# Tuning an antibody Fv against an AlpA family protein

The target is an AlpA family phage regulatory protein from Burkholderiales.

Target sequence: MNIGMKPIYIDLPSVASVTSLSETTIQRLVRESQFPKPRQLSGNRVAWLVREVDEWSEARPISDLPPPMNTGARKKAA

Starting Fv, with each chain numbered sequentially: VH: EVQLVQSGAEVKKPGSSVKVSCKASGGTFSSLRISWVRQAPGQGLEWMGVIYLYWDDTNYAQKFQGRVTITADESTSTAYMELSSLRSEDTAVYYCARRERRRSHFDYWGQGTLVTVSS VL: NFMLTQPHSVSESPGKTVTISCTRSSGNIGDFVVQWYQQRPGSAPTTVIYENKKRPSGVPDRFSGSIDSSSNSASLTISGLKTEDEADYYCQSVDFSTTLWVFGGGTKLTVL

Co-folded model of the target and the binder:
Amino acid sequence: MNIGMKPIYIDLPSVASVTSLSETTIQRLVRESQFPKPRQLSGNRVAWLVREVDEWSEARPISDLPPPMNTGARKKAA
Amino acid sequence: EVQLVQSGAEVKKPGSSVKVSCKASGGTFSSLRISWVRQAPGQGLEWMGVIYLYWDDTNYAQKFQGRVTITADESTSTAYMELSSLRSEDTAVYYCARRERRRSHFDYWGQGTLVTVSS
Amino acid sequence: NFMLTQPHSVSESPGKTVTISCTRSSGNIGDFVVQWYQQRPGSAPTTVIYENKKRPSGVPDRFSGSIDSSSNSASLTISGLKTEDEADYYCQSVDFSTTLWVFGGGTKLTVL
């Protein structure tokens, strides 16, 4: 039984999803050395080590920006 | 009570290896990141590398890549740092320092282990 | 990779205020957390500021941290200086292209 397996790699759409950033933003941050670089898995397939994305998330500063003007409602599904 | 207790001082000859232990008590060992930081006499702190217990993985500073090995034994809640091919420039106090998952800072440090490399 | 540059030493009289700077050589200081550690002679470091400006339990509120994006620096400010504040102070931040943690060179604070 493989209960508790931790994912090792996540792809770009998944990185964008779990960080709440766009794919374009992730790629720009990688280019600017402000986000972990992806690893090459095979051929043209790249992915991120979850551990490195986790470390990045732990080092985000608390924002000085005002909270978003969100009414608390969820956006509609597509 | 959270505590990190390191092994005692060592005197080593150039070319040999040293292995320093760091026993963690208090808290949950498997969720920790344990880093090793050294300080040469009269100098600043130098980060060497880390073991991520949750991820069962390591990361090393480029300067030490190939000479340092960081391991852990979960059954004894002990981390180890081994530095090989010792030179006189490796004379320093070696600290272990812990960080919890979801935190960004070292919240507890070991007492330090003096390693002296001399002929 | 980047460096964190601190003054080698600062000094000030008891009861006064001192500020220790920490300048990041590349990348933006405000994009990543900054920690501050105090090291008294013969002792291991302890945290005095984390996540730019938070104090751990037991650290007095006369210790404060700030970020100045225009000079690309962080600052540790200690008001109401006491002789017990005499120590070495280190800033720390991270390079996430390599996931490397970096310490500043350290600042010796003397309380005259």

All structures and changes in binding described here are computer predictions, with no laboratory measurements behind them.

## Aromatic side chains in CDR-H2 and the light chain

The first design is H:Y52N + L:F96M, where H: and L: mark the antibody's heavy and light chains and target residues go without a prefix. H:Y52, in CDR-H2, lies against R51 and E55 on a target helix and hydrogen bonds to E55. L:F96, in CDR-L3, rests on E55, W56 and A59 of the same helix.

Predicted affinity is lower than for the starting Fv, which remains the current lead. The variant cannot be placed reliably on the target, so its new contacts are unknown. Both mutations remove a broad, rigid ring that may help seat the antibody, and either could be responsible.

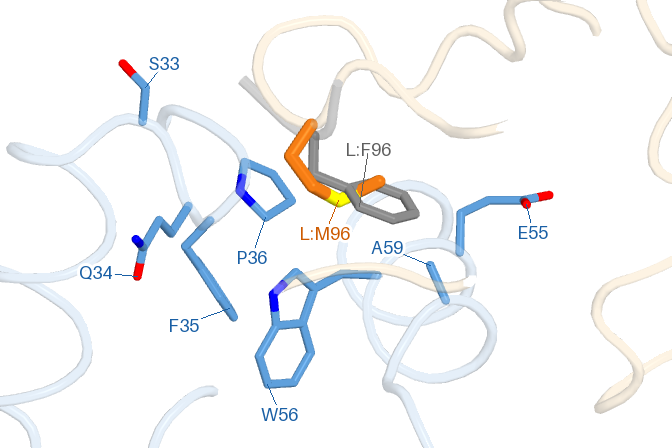
L:F96M among target residues including E55, W56 and A59, with the old side chain in gray, the new one in orange and the target's residues in blue. Here and below, any dashes link polar atoms that lie close in one sampled model; the discussion ignores those that don't recur across predictions.

L:F32N replaces another ring, this time in CDR-L1. The phenylalanine leans on Q34 in a target loop.

This mutation is computed to be favorable, and the design becomes the current lead. L:N32 hydrogen bonds to Q34 and R60, which suggests that a small amide suits these polar neighbors better than a ring that can only cover them. The surroundings adjust too. L:D31 loses its hydrogen bond to Q34, L:F96 trades E55 and A59 for P36, and L:L100 comes to rest on E55.

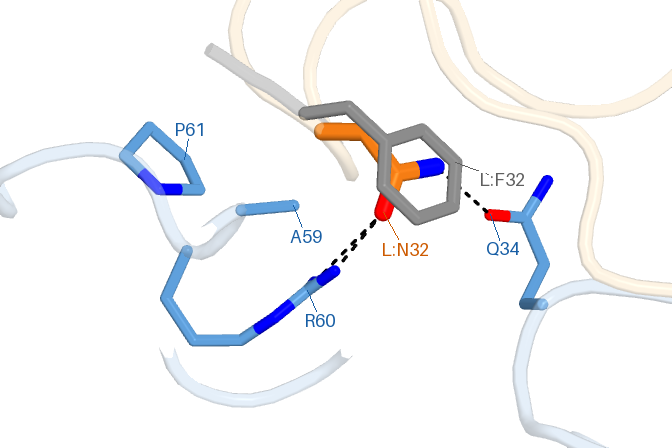
L:F32N with target residues Q34, A59, R60 and P61.

## The heavy chain along the acidic helix

H:N59R + H:R103L adds an arginine to CDR-H2 and removes one from CDR-H3. Both positions are peripheral: H:N59 only grazes R51, and H:R103 just reaches E58.

Predicted affinity is about the same, and neither mutation is kept. H:R59 makes glancing contact with R51 and E52, while H:L103 stays at the fringe of E58. Probably neither site is engaged closely enough for its charge to matter much, although opposing effects could also cancel.

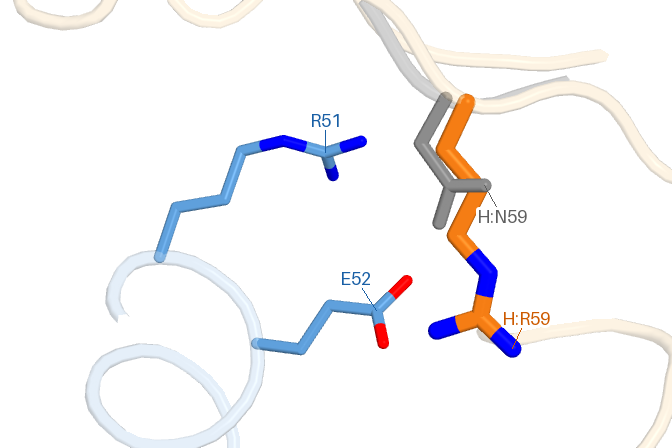
H:N59R beside target residues R51 and E52.

Next comes H:R33F + L:G30T. In the current lead, H:R33 of CDR-H1 forms salt bridges with D54, E55 and E58, an acidic patch on the helix. L:G30, in CDR-L1, brushes P61.

The pair is computed to be unfavorable and is dropped. No dependable model of the complex emerges. Phenylalanine cannot pair with carboxylates as arginine does, which is a plausible cause, but replacing a flexible glycine with a branched threonine could also strain CDR-L1.

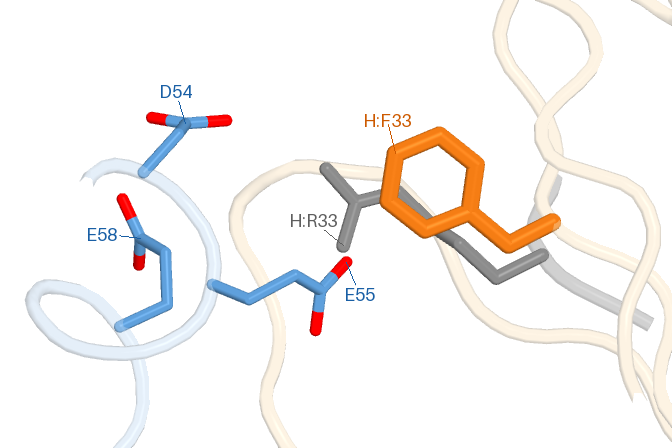
H:R33F and the target's D54, E55 and E58.

H:R99H + H:S104Y alters CDR-H3 over the same patch. H:R99 makes salt bridges to E55 and E58, whereas H:S104 has only faint contact with E58.

Here predicted affinity is far lower, so the current lead stands. The binding geometry is too uncertain to interpret. Histidine is shorter than arginine and mostly uncharged at neutral pH, so it probably cannot maintain the salt bridges, and a bulky tyrosine may add crowding.

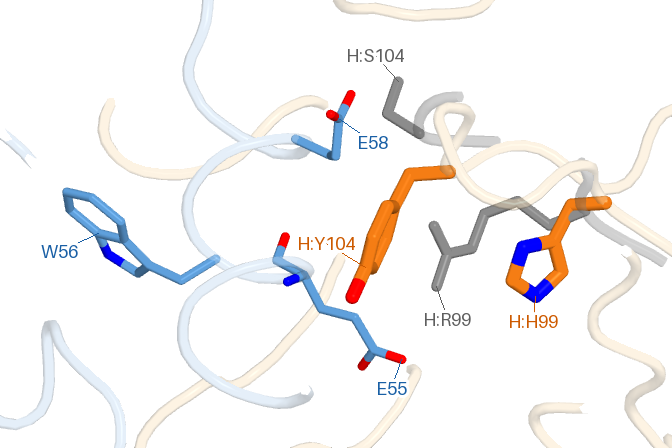
H:R99H + H:S104Y with target residues E55, W56 and E58.

## The light chain beside the target loops

L:N32K + L:F96Y changes the asparagine that hydrogen bonds to Q34 and R60, along with the phenylalanine that now nestles against F35, P36 and W56.

The combination is computed to be strongly unfavorable and is set aside. It yields no trustworthy bound structure, leaving only chemistry as a guide. Lysine would bring a positive charge close to R60, and tyrosine would push a hydroxyl toward largely nonpolar neighbors. Either could be costly.

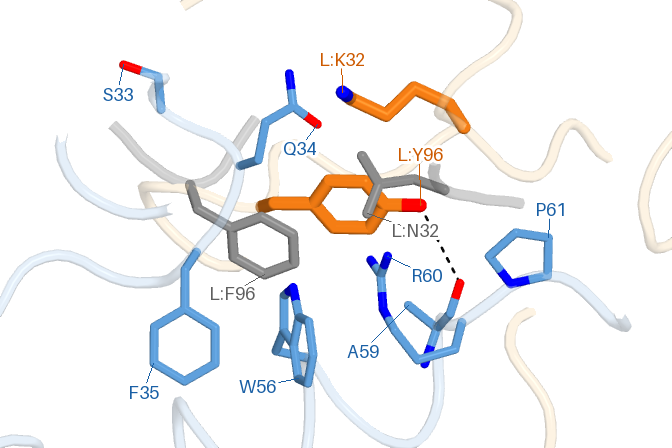
L:N32K + L:F96Y among target residues including Q34, F35, W56 and R60.

## CDR-H2 and CDR-H3 on the helix

In H:W55G + H:S104N, the largest side chain gives way to none at all, and a serine becomes an amide. H:W55, in CDR-H2, spreads across K6, R51 and D54, while H:S104 sits at the edge of E58.

Predicted affinity comes out lower, and the current lead is retained. Neither new residue holds a lasting contact with the target. H:R33 also loses its salt bridge to D54, and the backbone hydrogen bonds linking H:Y54 to K6 and H:R102 to E58 disappear. New light chain packing on S33, E55 and A59 does not make up the difference. The tryptophan may brace its neighbors as well as cover the target, though H:S104N could share the blame.

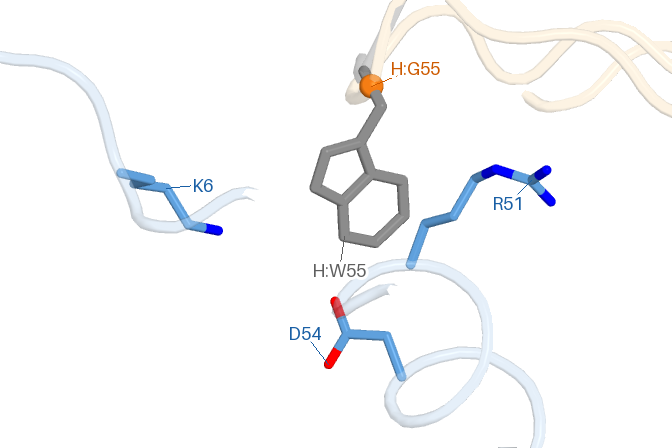
H:W55G with target residues K6, R51 and D54.

H:D57W is a single mutation in the same loop. The aspartate lies against R51 and forms a salt bridge with it.

Predicted affinity is much lower, so the aspartate stays. The prediction does not settle on a binding mode, but the likely cost is that R51 loses its charge partner, perhaps compounded by the bulk of tryptophan. Even a mostly acidic helix can have a spot that calls for a negative charge on the binder.

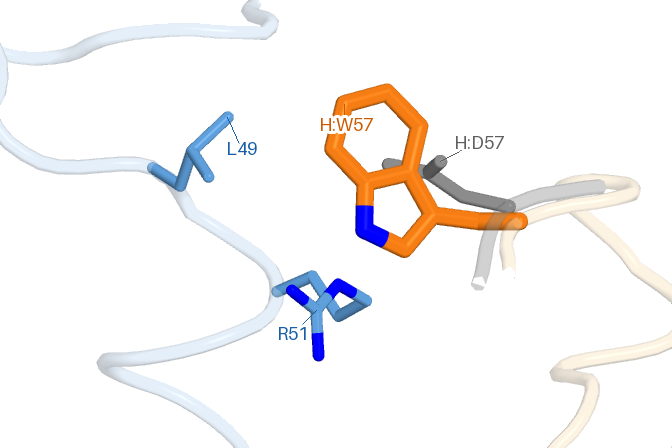
H:D57W near target residues L49 and R51.

H:R99N + H:R102H replaces two CDR-H3 arginines. H:R99 pairs with E55 and E58, and H:R102 combines a salt bridge to D54 with a backbone hydrogen bond to E58.

This design is computed to be highly unfavorable and goes no further. Its position on the target is unresolved. As with H:R99H + H:S104Y, removing positive charge opposite the acidic patch is the probable cause, although the share of each arginine is unknown.

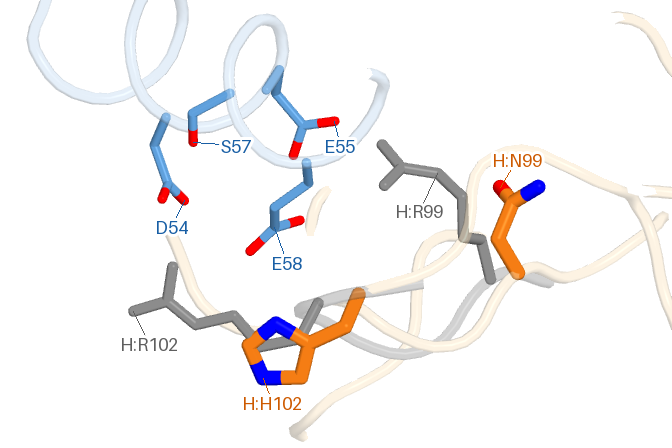
H:R99N + H:R102H with target residues D54, E55, S57 and E58.

## CDR-L3 and its neighbors

H:R33K + L:F96A shortens two side chains. H:R33 is the arginine bridging D54, E55 and E58, and L:F96 is the ring against F35, P36 and W56.

Predicted affinity is higher, and both mutations join L:F32N in the current lead. H:K33 lies along E55 and keeps the salt bridges to E55 and E58, while L:A96 touches Q34. Nearby, L:S97 settles onto S33 and L:T99 onto E52 and E55. In exchange, the hydrogen bonds from H:Y52 to E55 and from L:N32 to Q34 are lost, as is the contact of L:L100 with E55.

Lysine preserves the charge that H:R33F removed, and alanine may let CDR-L3 fit more closely. Since they arrive together, neither can take the credit alone.

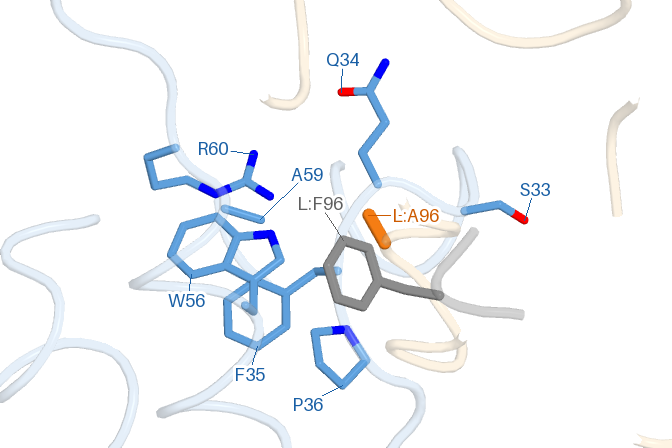
L:F96A among target residues including Q34, F35, P36 and W56.

L:V33L + L:A96L enlarges two small side chains. L:V33, in CDR-L1, rests on A59 and P61, and its backbone hydrogen bonds to the backbone of A59. L:A96 contacts Q34.

With the two leucines, predicted affinity is far lower, and neither is carried forward. L:L33 still meets A59 and P61 but lacks the backbone hydrogen bond, and L:L96 reaches W56 as well as Q34. H:Y52 regains its hydrogen bond to E55 and L:D31 meets Q34, but L:N32 loses its hydrogen bond to R60 and H:R102 its salt bridge to D54. The extra bulk may shift the light chain enough to spoil polar contacts that depend on precise spacing.

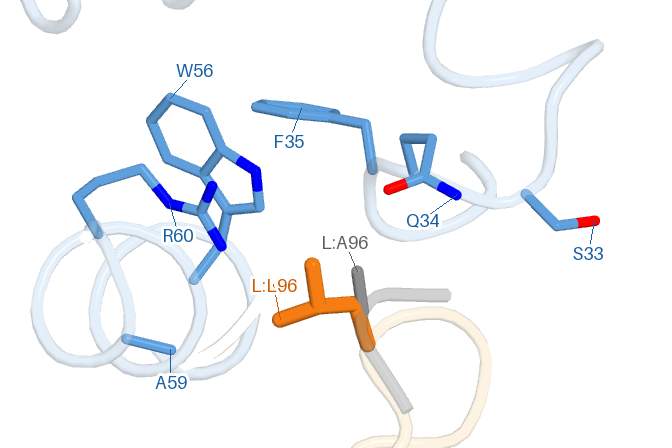
L:A96L with target residues including Q34, W56, A59 and R60.

H:S104T + L:V94F adds a methyl group in CDR-H3 and a ring in CDR-L3. H:S104 only skims E58, and L:V94 sits against A59.

The pair is computed to be favorable, making this design the current lead. H:T104 remains marginal, while L:F94 extends across E55, W56 and A59, the surface that L:F96 covered in the starting Fv. That broader packing is a plausible explanation, but no design separates it from the effect of the threonine.

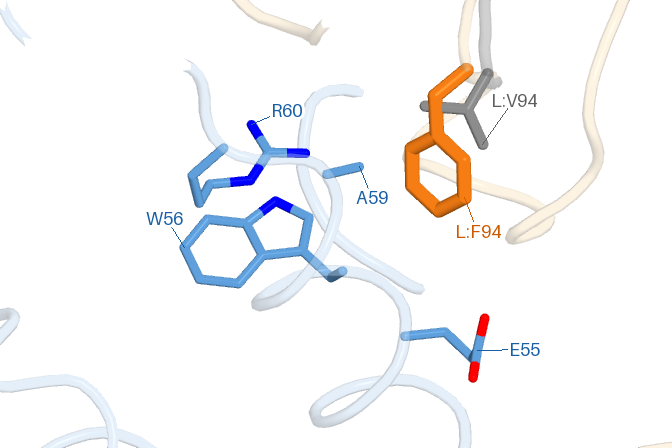
L:V94F with target residues E55, W56, A59 and R60.

## Packing around R51 and E55

H:Y52E + L:F94Y changes two rings that share E55. H:Y52 also lies on R51, and L:F94 also covers W56 and A59.

Predicted affinity is sharply lower, leaving the current lead in place. H:E52 still touches R51 but puts a negative charge close to D54 and E55. L:Y94 keeps W56 and A59, yet both it and L:T99 lose their packing on E55. Repulsion from the acidic patch is a likely contributor, and the added hydroxyl may fit poorly too.

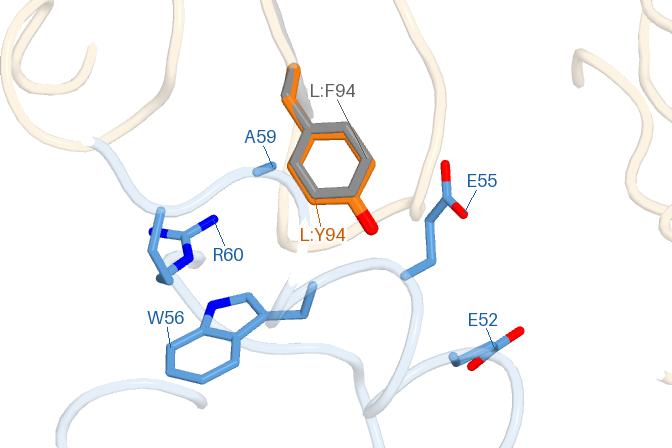
L:F94Y among target residues including E55, W56 and A59.

H:W55N + H:T104H returns to the CDR-H2 tryptophan, which now spans K6, V50, R51 and D54 and hydrogen bonds to D54. H:T104 has just a light touch on E58.

The result is computed to be unfavorable, and the design is not kept. H:N55 scarcely reaches R51, and H:Y54 lets go of K6. H:H104 does press against E58 and hydrogen bond to its backbone, but H:R99 loses its salt bridge there. Both designs that remove the tryptophan also break the hydrogen bond between H:Y54 and K6, which supports a bracing role, although both change H:104 as well.

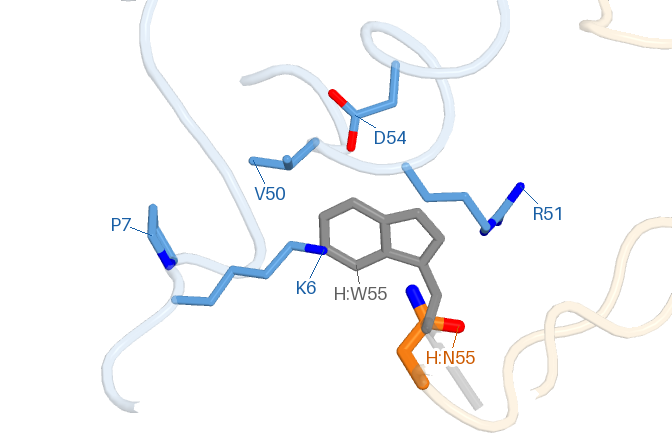
H:W55N with target residues K6, P7, V50, R51 and D54.

L:T99M lengthens a CDR-L3 side chain that is tucked against P36, E52 and E55.

Predicted affinity is lower with methionine, so threonine stays. L:M99 touches the same residues, and L:A96 even picks up F35. The contacts do not explain this result.

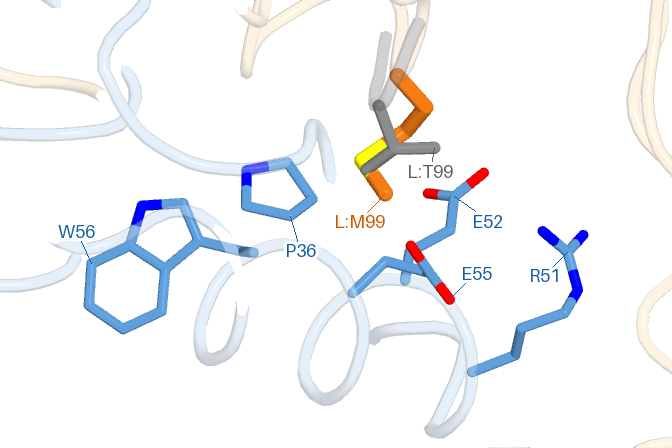
L:T99M among target residues including P36, E52 and E55.

## The whole interface

The best design overall is the one from the H:S104T + L:V94F step. It carries H:R33K + H:S104T + L:F32N + L:V94F + L:F96A, and its predicted affinity is far higher than that of the starting Fv, with a confidently modelled interface.

Final Fv: VH: EVQLVQSGAEVKKPGSSVKVSCKASGGTFSSLKISWVRQAPGQGLEWMGVIYLYWDDTNYAQKFQGRVTITADESTSTAYMELSSLRSEDTAVYYCARRERRRTHFDYWGQGTLVTVSS VL: NFMLTQPHSVSESPGKTVTISCTRSSGNIGDNVVQWYQQRPGSAPTTVIYENKKRPSGVPDRFSGSIDSSSNSASLTISGLKTEDEADYYCQSFDASTTLWVFGGGTKLTVL

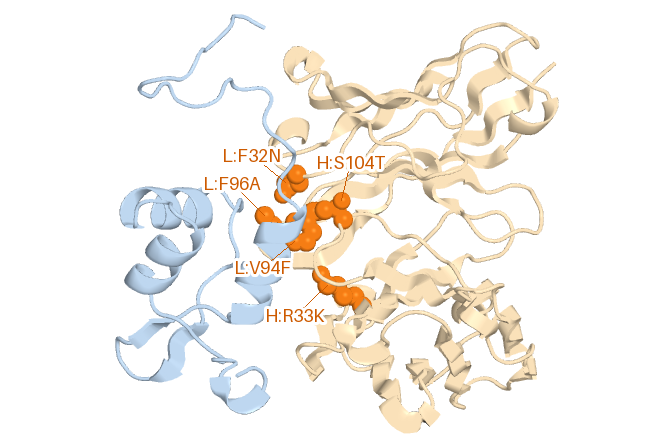
The final complex, with the target in pale blue, the antibody in pale orange and the side chains that differ from the start as orange spheres.

The predictions favor a binder that matches the charges along the target helix. D54, E55 and E58 are met by positive side chains at H:K33, H:R99, H:R101 and H:R102, while R51 is paired with the negative H:D57. Aromatic rings at H:Y52, H:Y54 and H:W55 cover the helix and the nearby K6. The peripheral H:59 and H:103 appear more tolerant.

On the light chain, the favored pattern is a small, neutral hydrogen bonding residue at L:N32 beside R60, and a compact L:V33 whose backbone can pair with A59. In CDR-L3, it is a phenylalanine at L:94 over E55, W56 and A59, together with alanine at L:96 and threonine at L:99.

The predictions disfavor removing the positive charges that pair with the acidic patch, placing a carboxylate beside it, shrinking H:W55, or enlarging L:V33 and L:A96 together. Those warnings come from paired mutations, so they are less certain residue by residue. The most direct advice from the computed single mutations is to choose asparagine over phenylalanine at L:32, and to avoid tryptophan at H:57 and methionine at L:99.